# Design review: a minibinder against a Microbacterium MarR regulator

The target was a MarR family transcriptional regulator from Microbacterium.

Target sequence: MTSAAHPIDSAQAPAEGDPGRPERVARLVEQLRLVDAQLVRQRSSPSGFSDADRAVIRLILEETARGSEITPSFIAARLHLTPPAVTAIVDRLSRAGIATVSPHPTDRRKKLVTPLDDSIDADHVDPLTSRLRALAARLSPEDSAVIADFLQDVLTAISAR

Starting binder sequence: GLSKAERIYLWLYRDIREMYALGIEEEDFPDSVLDSFHDVAEEKFGEIDYDDAAAIYHAAVAAFFKKVRQ

All structures and binding outcomes described here were computed, and none was measured in an assay.

## 1. Leu22 and Asp28

The binder received glutamate in place of Leu22 and tryptophan in place of Asp28. Predicted affinity was much lower than for the starting design, which remained the incumbent. Leu22 had rested against target Ala52 and Leu81, while Asp28 had formed salt bridges with target Arg92 and Arg95. The new complex could not be modelled reliably, but putting charge on a nonpolar patch and removing it beside the arginines were both plausible costs.

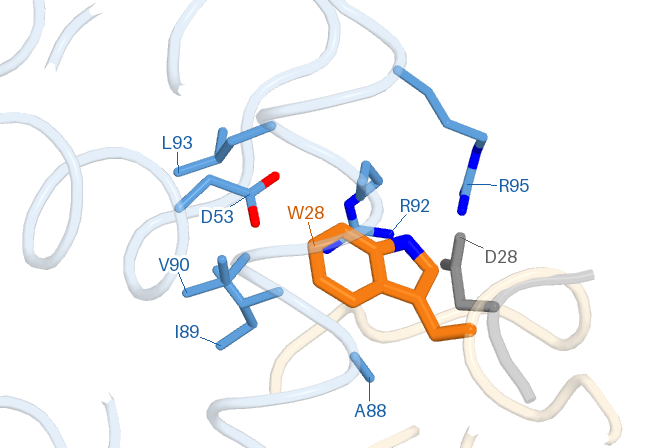
Tryptophan in place of Asp28, overlaid on the earlier pose near target Arg92 and Arg95, with the old side chain gray, the new one orange and target residues blue. Here and below, any dashes link polar atoms that lie close in one sampled model; the text goes by what most predictions agree on, which may be fewer bonds.

## 2. Ile24 and Phe37

With glutamine in place of Ile24 and methionine in place of Phe37, predicted affinity was far lower. Ile24 had nestled among target Ala85, Ala88 and Ile89, whereas Phe37 had only grazed target Pro84. The new contacts were uncertain. A polar amide on that hydrophobic surface seemed the likelier problem, though the mutations were not separated.

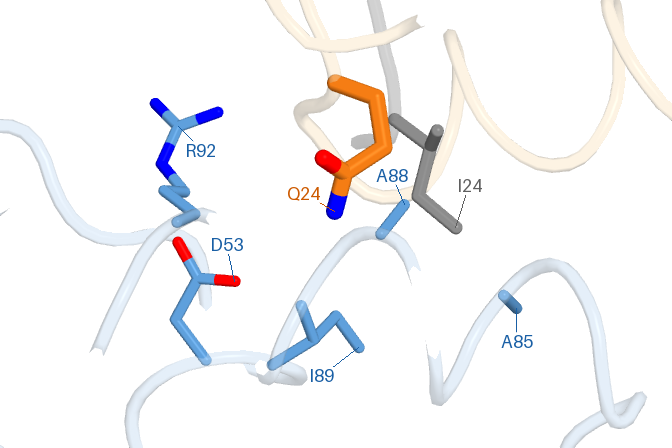
Glutamine in place of Ile24, with target Ala85, Ala88 and Ile89.

## 3. Glu27, Asp28 and Val33

This design combined aspartate in place of Glu27, proline in place of Asp28 and glutamate in place of Val33. Its predicted affinity was lower, and its placement on the target was unclear. Glu27 had been peripheral, but proline could not reproduce the salt bridges of Asp28, and a carboxylate probably fitted poorly where Val33 had met target Thr87 and Ala88.

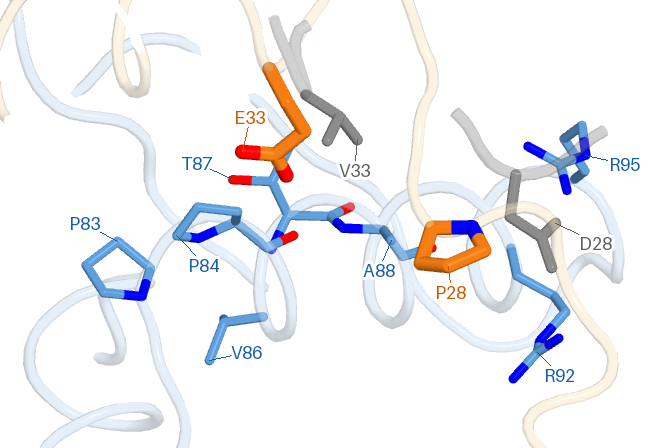
Glutamate in place of Val33 and proline in place of Asp28, overlaid on the earlier pose near target Thr87, Ala88, Arg92 and Arg95.

## 4. Leu22 and Val33

Tyrosine in place of Leu22 and lysine in place of Val33 gave much lower predicted affinity. No dependable binding arrangement emerged. Tyrosine may have been too bulky for the site beside target Ala52 and Leu81, and lysine may have brought an unpaired charge against target Thr87 and Ala88.

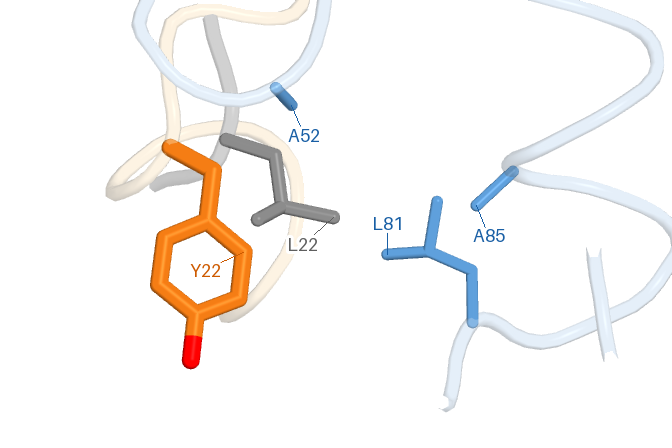
Tyrosine in place of Leu22, overlaid on the earlier pose beside target Ala52, Leu81 and Ala85.

## 5. Glu27 and Asp28

The binder's loop took leucine in place of Glu27 and arginine in place of Asp28. Predicted affinity came out lower. Glu27 had brushed target Arg95, and Asp28 had paired with both that residue and target Arg92. Repulsion between the new arginine and this basic patch was a reasonable inference, although the bound geometry was unresolved.

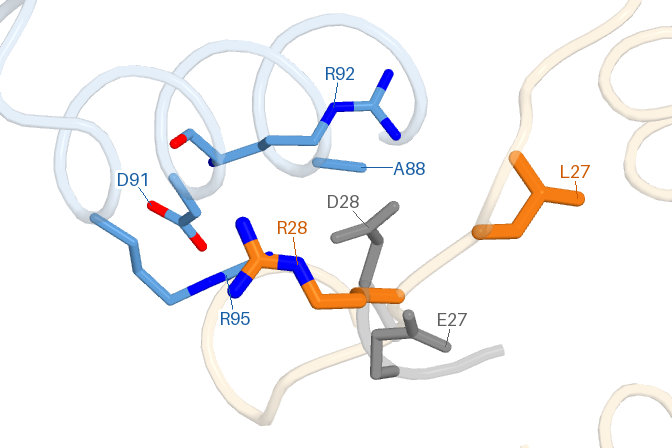
Arginine in place of Asp28 and leucine in place of Glu27, superposed on the earlier pose near target Arg92 and Arg95.

## 6. Asp28 and Ser36

Glutamate in place of Asp28, together with alanine in place of Ser36, lowered predicted affinity. Ser36 had lain against target Pro84 and hydrogen-bonded to target Thr87, and alanine lacked its hydroxyl. Glutamate kept the charge of Asp28 but lengthened its reach. With no trustworthy model of the complex, either mutation could have been responsible.

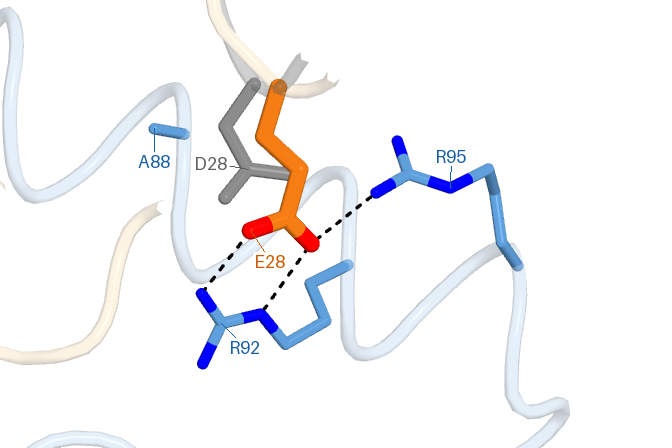
Glutamate in place of Asp28, with target Ala88, Arg92 and Arg95.

## 7. Asp15 and Ser36

With asparagine in place of Asp15 and threonine in place of Ser36, predicted affinity was higher, and this design became the incumbent. Thr36 kept the hydrogen bond to target Thr87 and the contact with target Pro84, and also reached target Pro83. Its extra methyl group plausibly improved packing while preserving the hydroxyl. Binder residue 15 only skimmed target Thr82 before and after, but removing its charge may also have contributed.

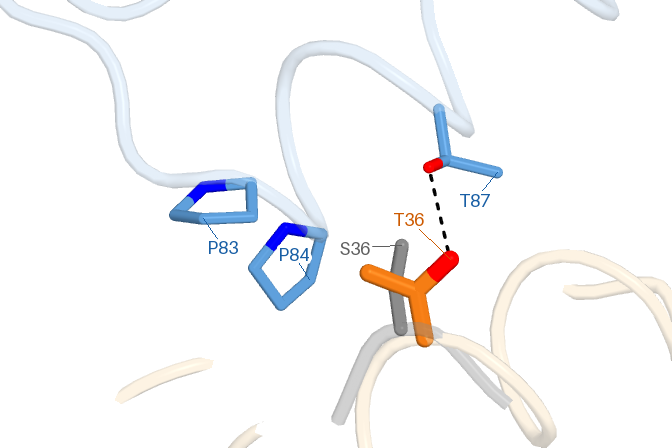
Threonine in place of Ser36, with target Pro83, Pro84 and Thr87.

## 8. Met19 and Thr36

Next came leucine in place of Met19 and tryptophan in place of Thr36. Predicted affinity was far lower than the new incumbent's, and the binder could not be placed with confidence. Met19 had covered target Pro84 and Ala85, which branched leucine might have fitted less well. Tryptophan removed the hydroxyl beside target Thr87 and probably crowded target Pro83 and Pro84.

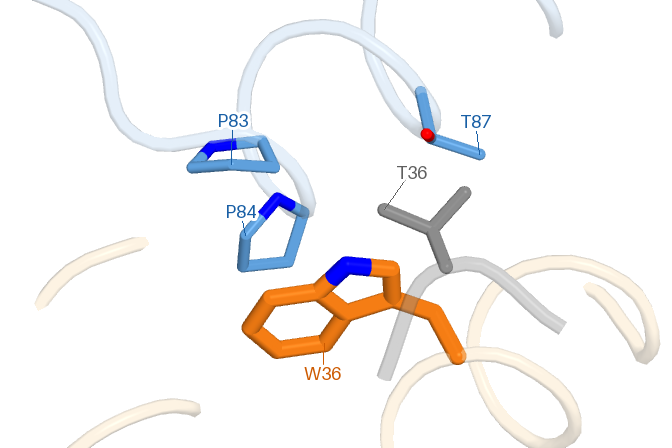
Tryptophan in place of Thr36, with target Pro83, Pro84 and Thr87.

## 9. Ile48 and Ile56

Valine in place of Ile48 and leucine in place of Ile56 produced higher predicted affinity, and both were carried forward. Neither position, in a binder loop and the third helix respectively, touched the target consistently before or after. The contacts did not explain the gain, though an effect on the binder's own packing was possible.

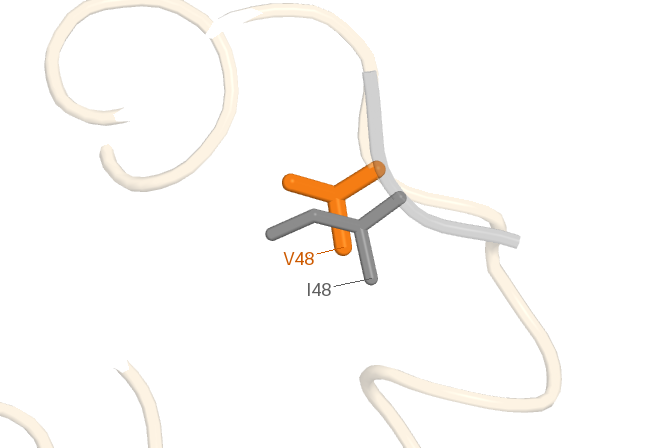
Valine in place of Ile48, with no target residue near enough to be drawn.

## 10. Arg17, Glu18 and Pro30

This design carried serine in place of Arg17, glycine in place of Glu18 and threonine in place of Pro30. Predicted affinity was higher, making it the incumbent. Binder positions 17 and 18 had no lasting target contact in either form. Pro30 had lightly touched target Asp91, and Thr30 brushed target Arg95 as well, too small a difference to account clearly for the result.

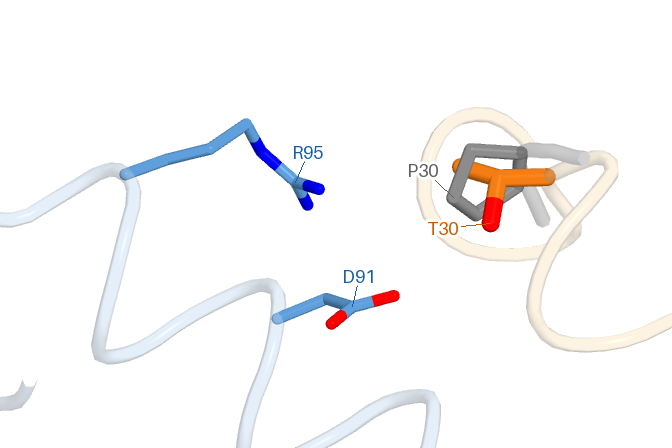
Threonine in place of Pro30, with target Asp91 and Arg95.

## 11. Leu22, Glu25 and Val33

Phenylalanine in place of Leu22, proline in place of Glu25 and glutamine in place of Val33 left predicted affinity much lower. The new contacts could not be established. Glu25 had merely skirted target Pro46 and Arg92, though proline could have constrained the loop. An aromatic ring beside target Ala52 and Leu81, or an amide against target Thr87 and Ala88, may have spoiled the aliphatic packing.

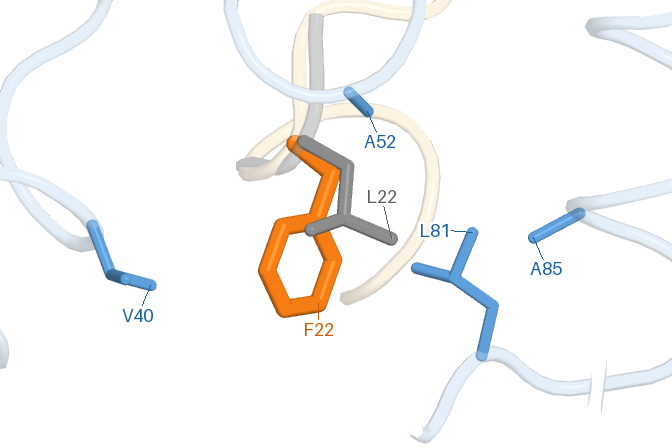
Phenylalanine in place of Leu22, with the target's Val40, Ala52, Leu81 and Ala85.

## 12. Met19, Phe37 and Val40

The binder took phenylalanine in place of Met19, tryptophan in place of Phe37 and glutamine in place of Val40. Predicted affinity was far lower, with no well-defined complex. In the incumbent, Met19 and Phe37 both leaned on target Pro84, and binder Val40 on target Pro83. These rigid prolines perhaps left little room for larger rings and offered little to a polar amide.

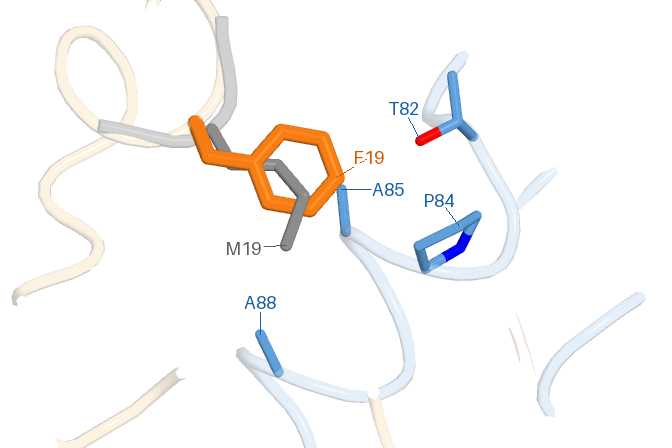
Phenylalanine in place of Met19, with target Thr82, Pro84, Ala85 and Ala88.

## 13. Gly23 and Lys44

With serine in place of Gly23 and arginine in place of Lys44, predicted affinity was essentially unchanged, so the incumbent stayed. Ser23 preserved glycine's backbone hydrogen bond to target Arg92, and binder residue 44 made no steady contact either way. The backbone bond from binder Leu22 to target Ser50 disappeared without an evident net cost.

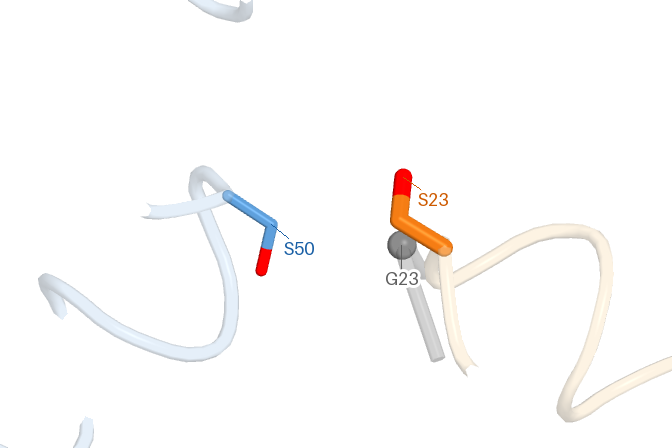
Serine in place of Gly23, with target Ser50.

## 14. Val33 and Phe37

Methionine in place of Val33 and tryptophan in place of Phe37 made predicted affinity much lower. Met33 retained valine's contacts with target Thr87 and Ala88 and added target Pro84, which Trp37 met as phenylalanine had. Binder Ser32 also regained a hydrogen bond to target Asp91, and binder Thr36 settled against target Thr87. These added contacts did not explain the loss, though the larger side chains may have strained the fit.

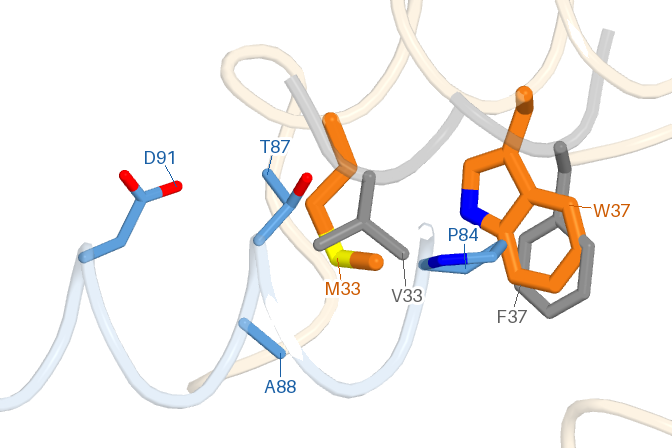
Methionine in place of Val33 and tryptophan in place of Phe37, with target Pro84, Thr87, Ala88 and Asp91.

## 15. Leu22 and Glu25

For lysine in place of Leu22 and isoleucine in place of Glu25, predicted affinity was far lower. The binding mode was left uncertain. Since Glu25 had made only glancing contacts, suspicion fell mainly on exchanging leucine for a charged residue beside target Ala52 and Leu81, though that mutation was not tested alone.

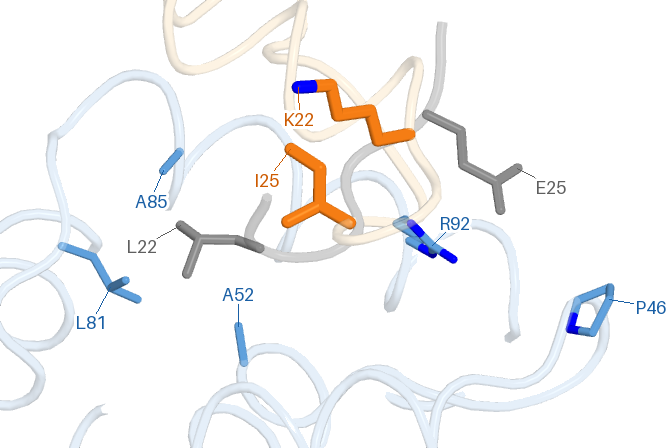
Lysine in place of Leu22 and isoleucine in place of Glu25, overlaid on the earlier pose near target Pro46, Ala52, Leu81 and Arg92.

## 16. Ser32 and Lys44

Proline in place of Ser32 and glutamate in place of Lys44 left predicted affinity about the same, and neither was kept. Ser32 had grazed target Thr87 and Asp91, while proline grazed only the former. Binder Thr30 gained a hydrogen bond to target Asp91, possibly compensating. Binder residue 44 still had no persistent contact, which may be why its charge reversal was tolerated.

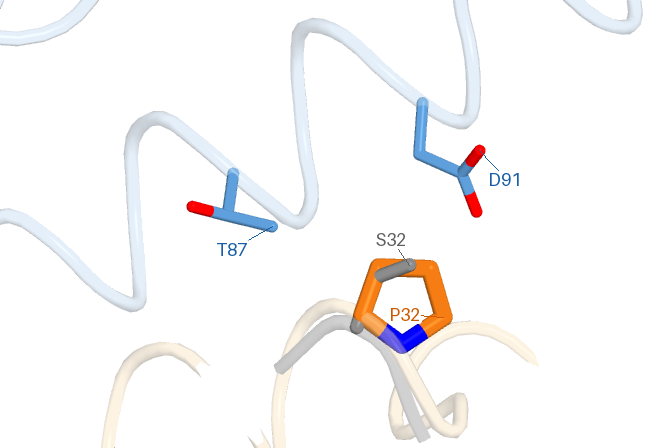
Proline in place of Ser32, with target Thr87 and Asp91.

## 17. Met19 and Asp28

This design put tyrosine in place of both Met19 and Asp28. Much lower predicted affinity followed, without a credible bound structure. Tyr28 lacked the charge that had engaged target Arg92 and Arg95, and Tyr19 probably followed the surface of target Pro84 and Ala85 less readily than flexible methionine.

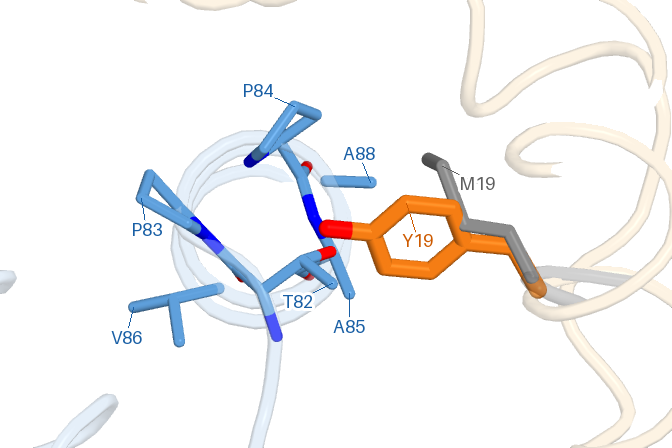
Tyrosine in place of Met19, superposed on the earlier pose near target Pro84 and Ala85.

## 18. Leu22, Ile24 and Thr30

With tyrosine in place of Leu22, methionine in place of Ile24 and isoleucine in place of Thr30, predicted affinity was far lower. No reliable contacts could be assigned. Leu22 and Ile24 had together covered target Ala52, Leu81, Ala85, Ala88 and Ile89, so their shapes may have mattered as well as their hydrophobicity. Isoleucine also removed a hydroxyl near target Asp91 and Arg95.

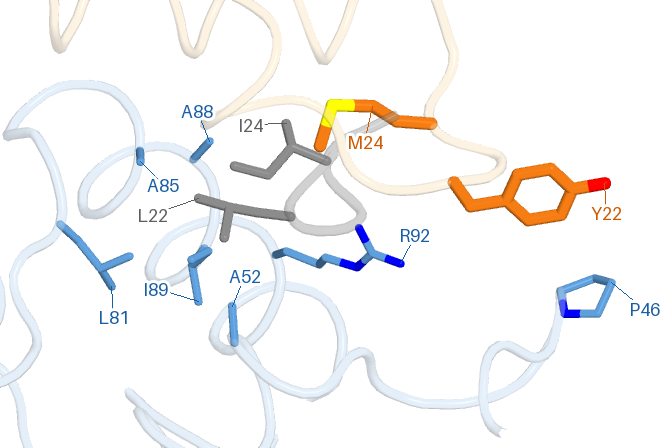
Methionine in place of Ile24 and tyrosine in place of Leu22, overlaid on the earlier pose near target Ala52, Leu81, Ala85, Ala88 and Ile89.

## The best design and what the target favored

Design 10 was the best overall, with a confidently modelled interface and much higher predicted affinity than the start. It accumulated Asn15, Ser17, Gly18, Thr30, Thr36, Val48 and Leu56.

Final binder sequence: GLSKAERIYLWLYRNISGMYALGIEEEDFTDSVLDTFHDVAEEKFGEVDYDDAAALYHAAVAAFFKKVRQ

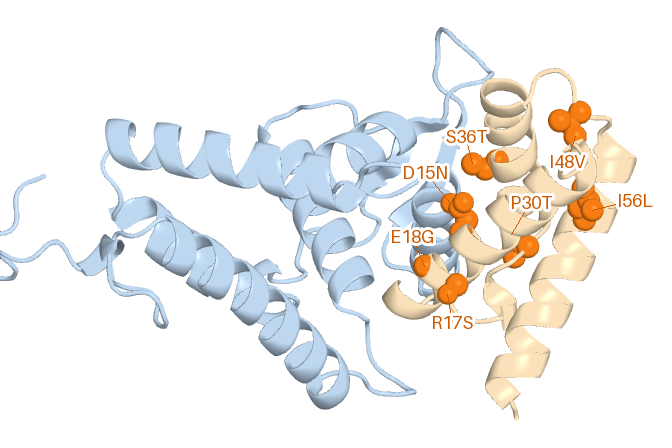
The whole final complex, with the target pale blue, the binder pale orange and side chains that differ from the start as orange spheres.

The predictions favored closely fitting nonpolar side chains over the target's proline- and alanine-rich surface. Binder Met19 covered target Pro84 and Ala85, Leu22 met target Ala52 and Leu81, and Ile24 lay on target Ala85, Ala88 and Ile89. From the binder's second helix, Val33 met target Thr87 and Ala88, Phe37 met target Pro84, and Val40 met target Pro83.

The favored polar features were aspartate at binder position 28, pairing with target Arg92 and Arg95, and a small hydroxyl-bearing residue at 36, threonine in the best design, bonding to target Thr87. Either glycine or serine at binder position 23 supported the backbone bond to target Arg92.

The predictions disfavored designs with charged or amide side chains at the hydrophobic positions, new or larger aromatic rings at binder positions 19, 22, 36 and 37, or any tested replacement of Asp28. Because mutations always came in groups, these preferences remained inferences. Every gain in predicted affinity left the hydrophobic contact residues and Asp28 intact, changing the interface only conservatively or altering its rim and positions beyond it.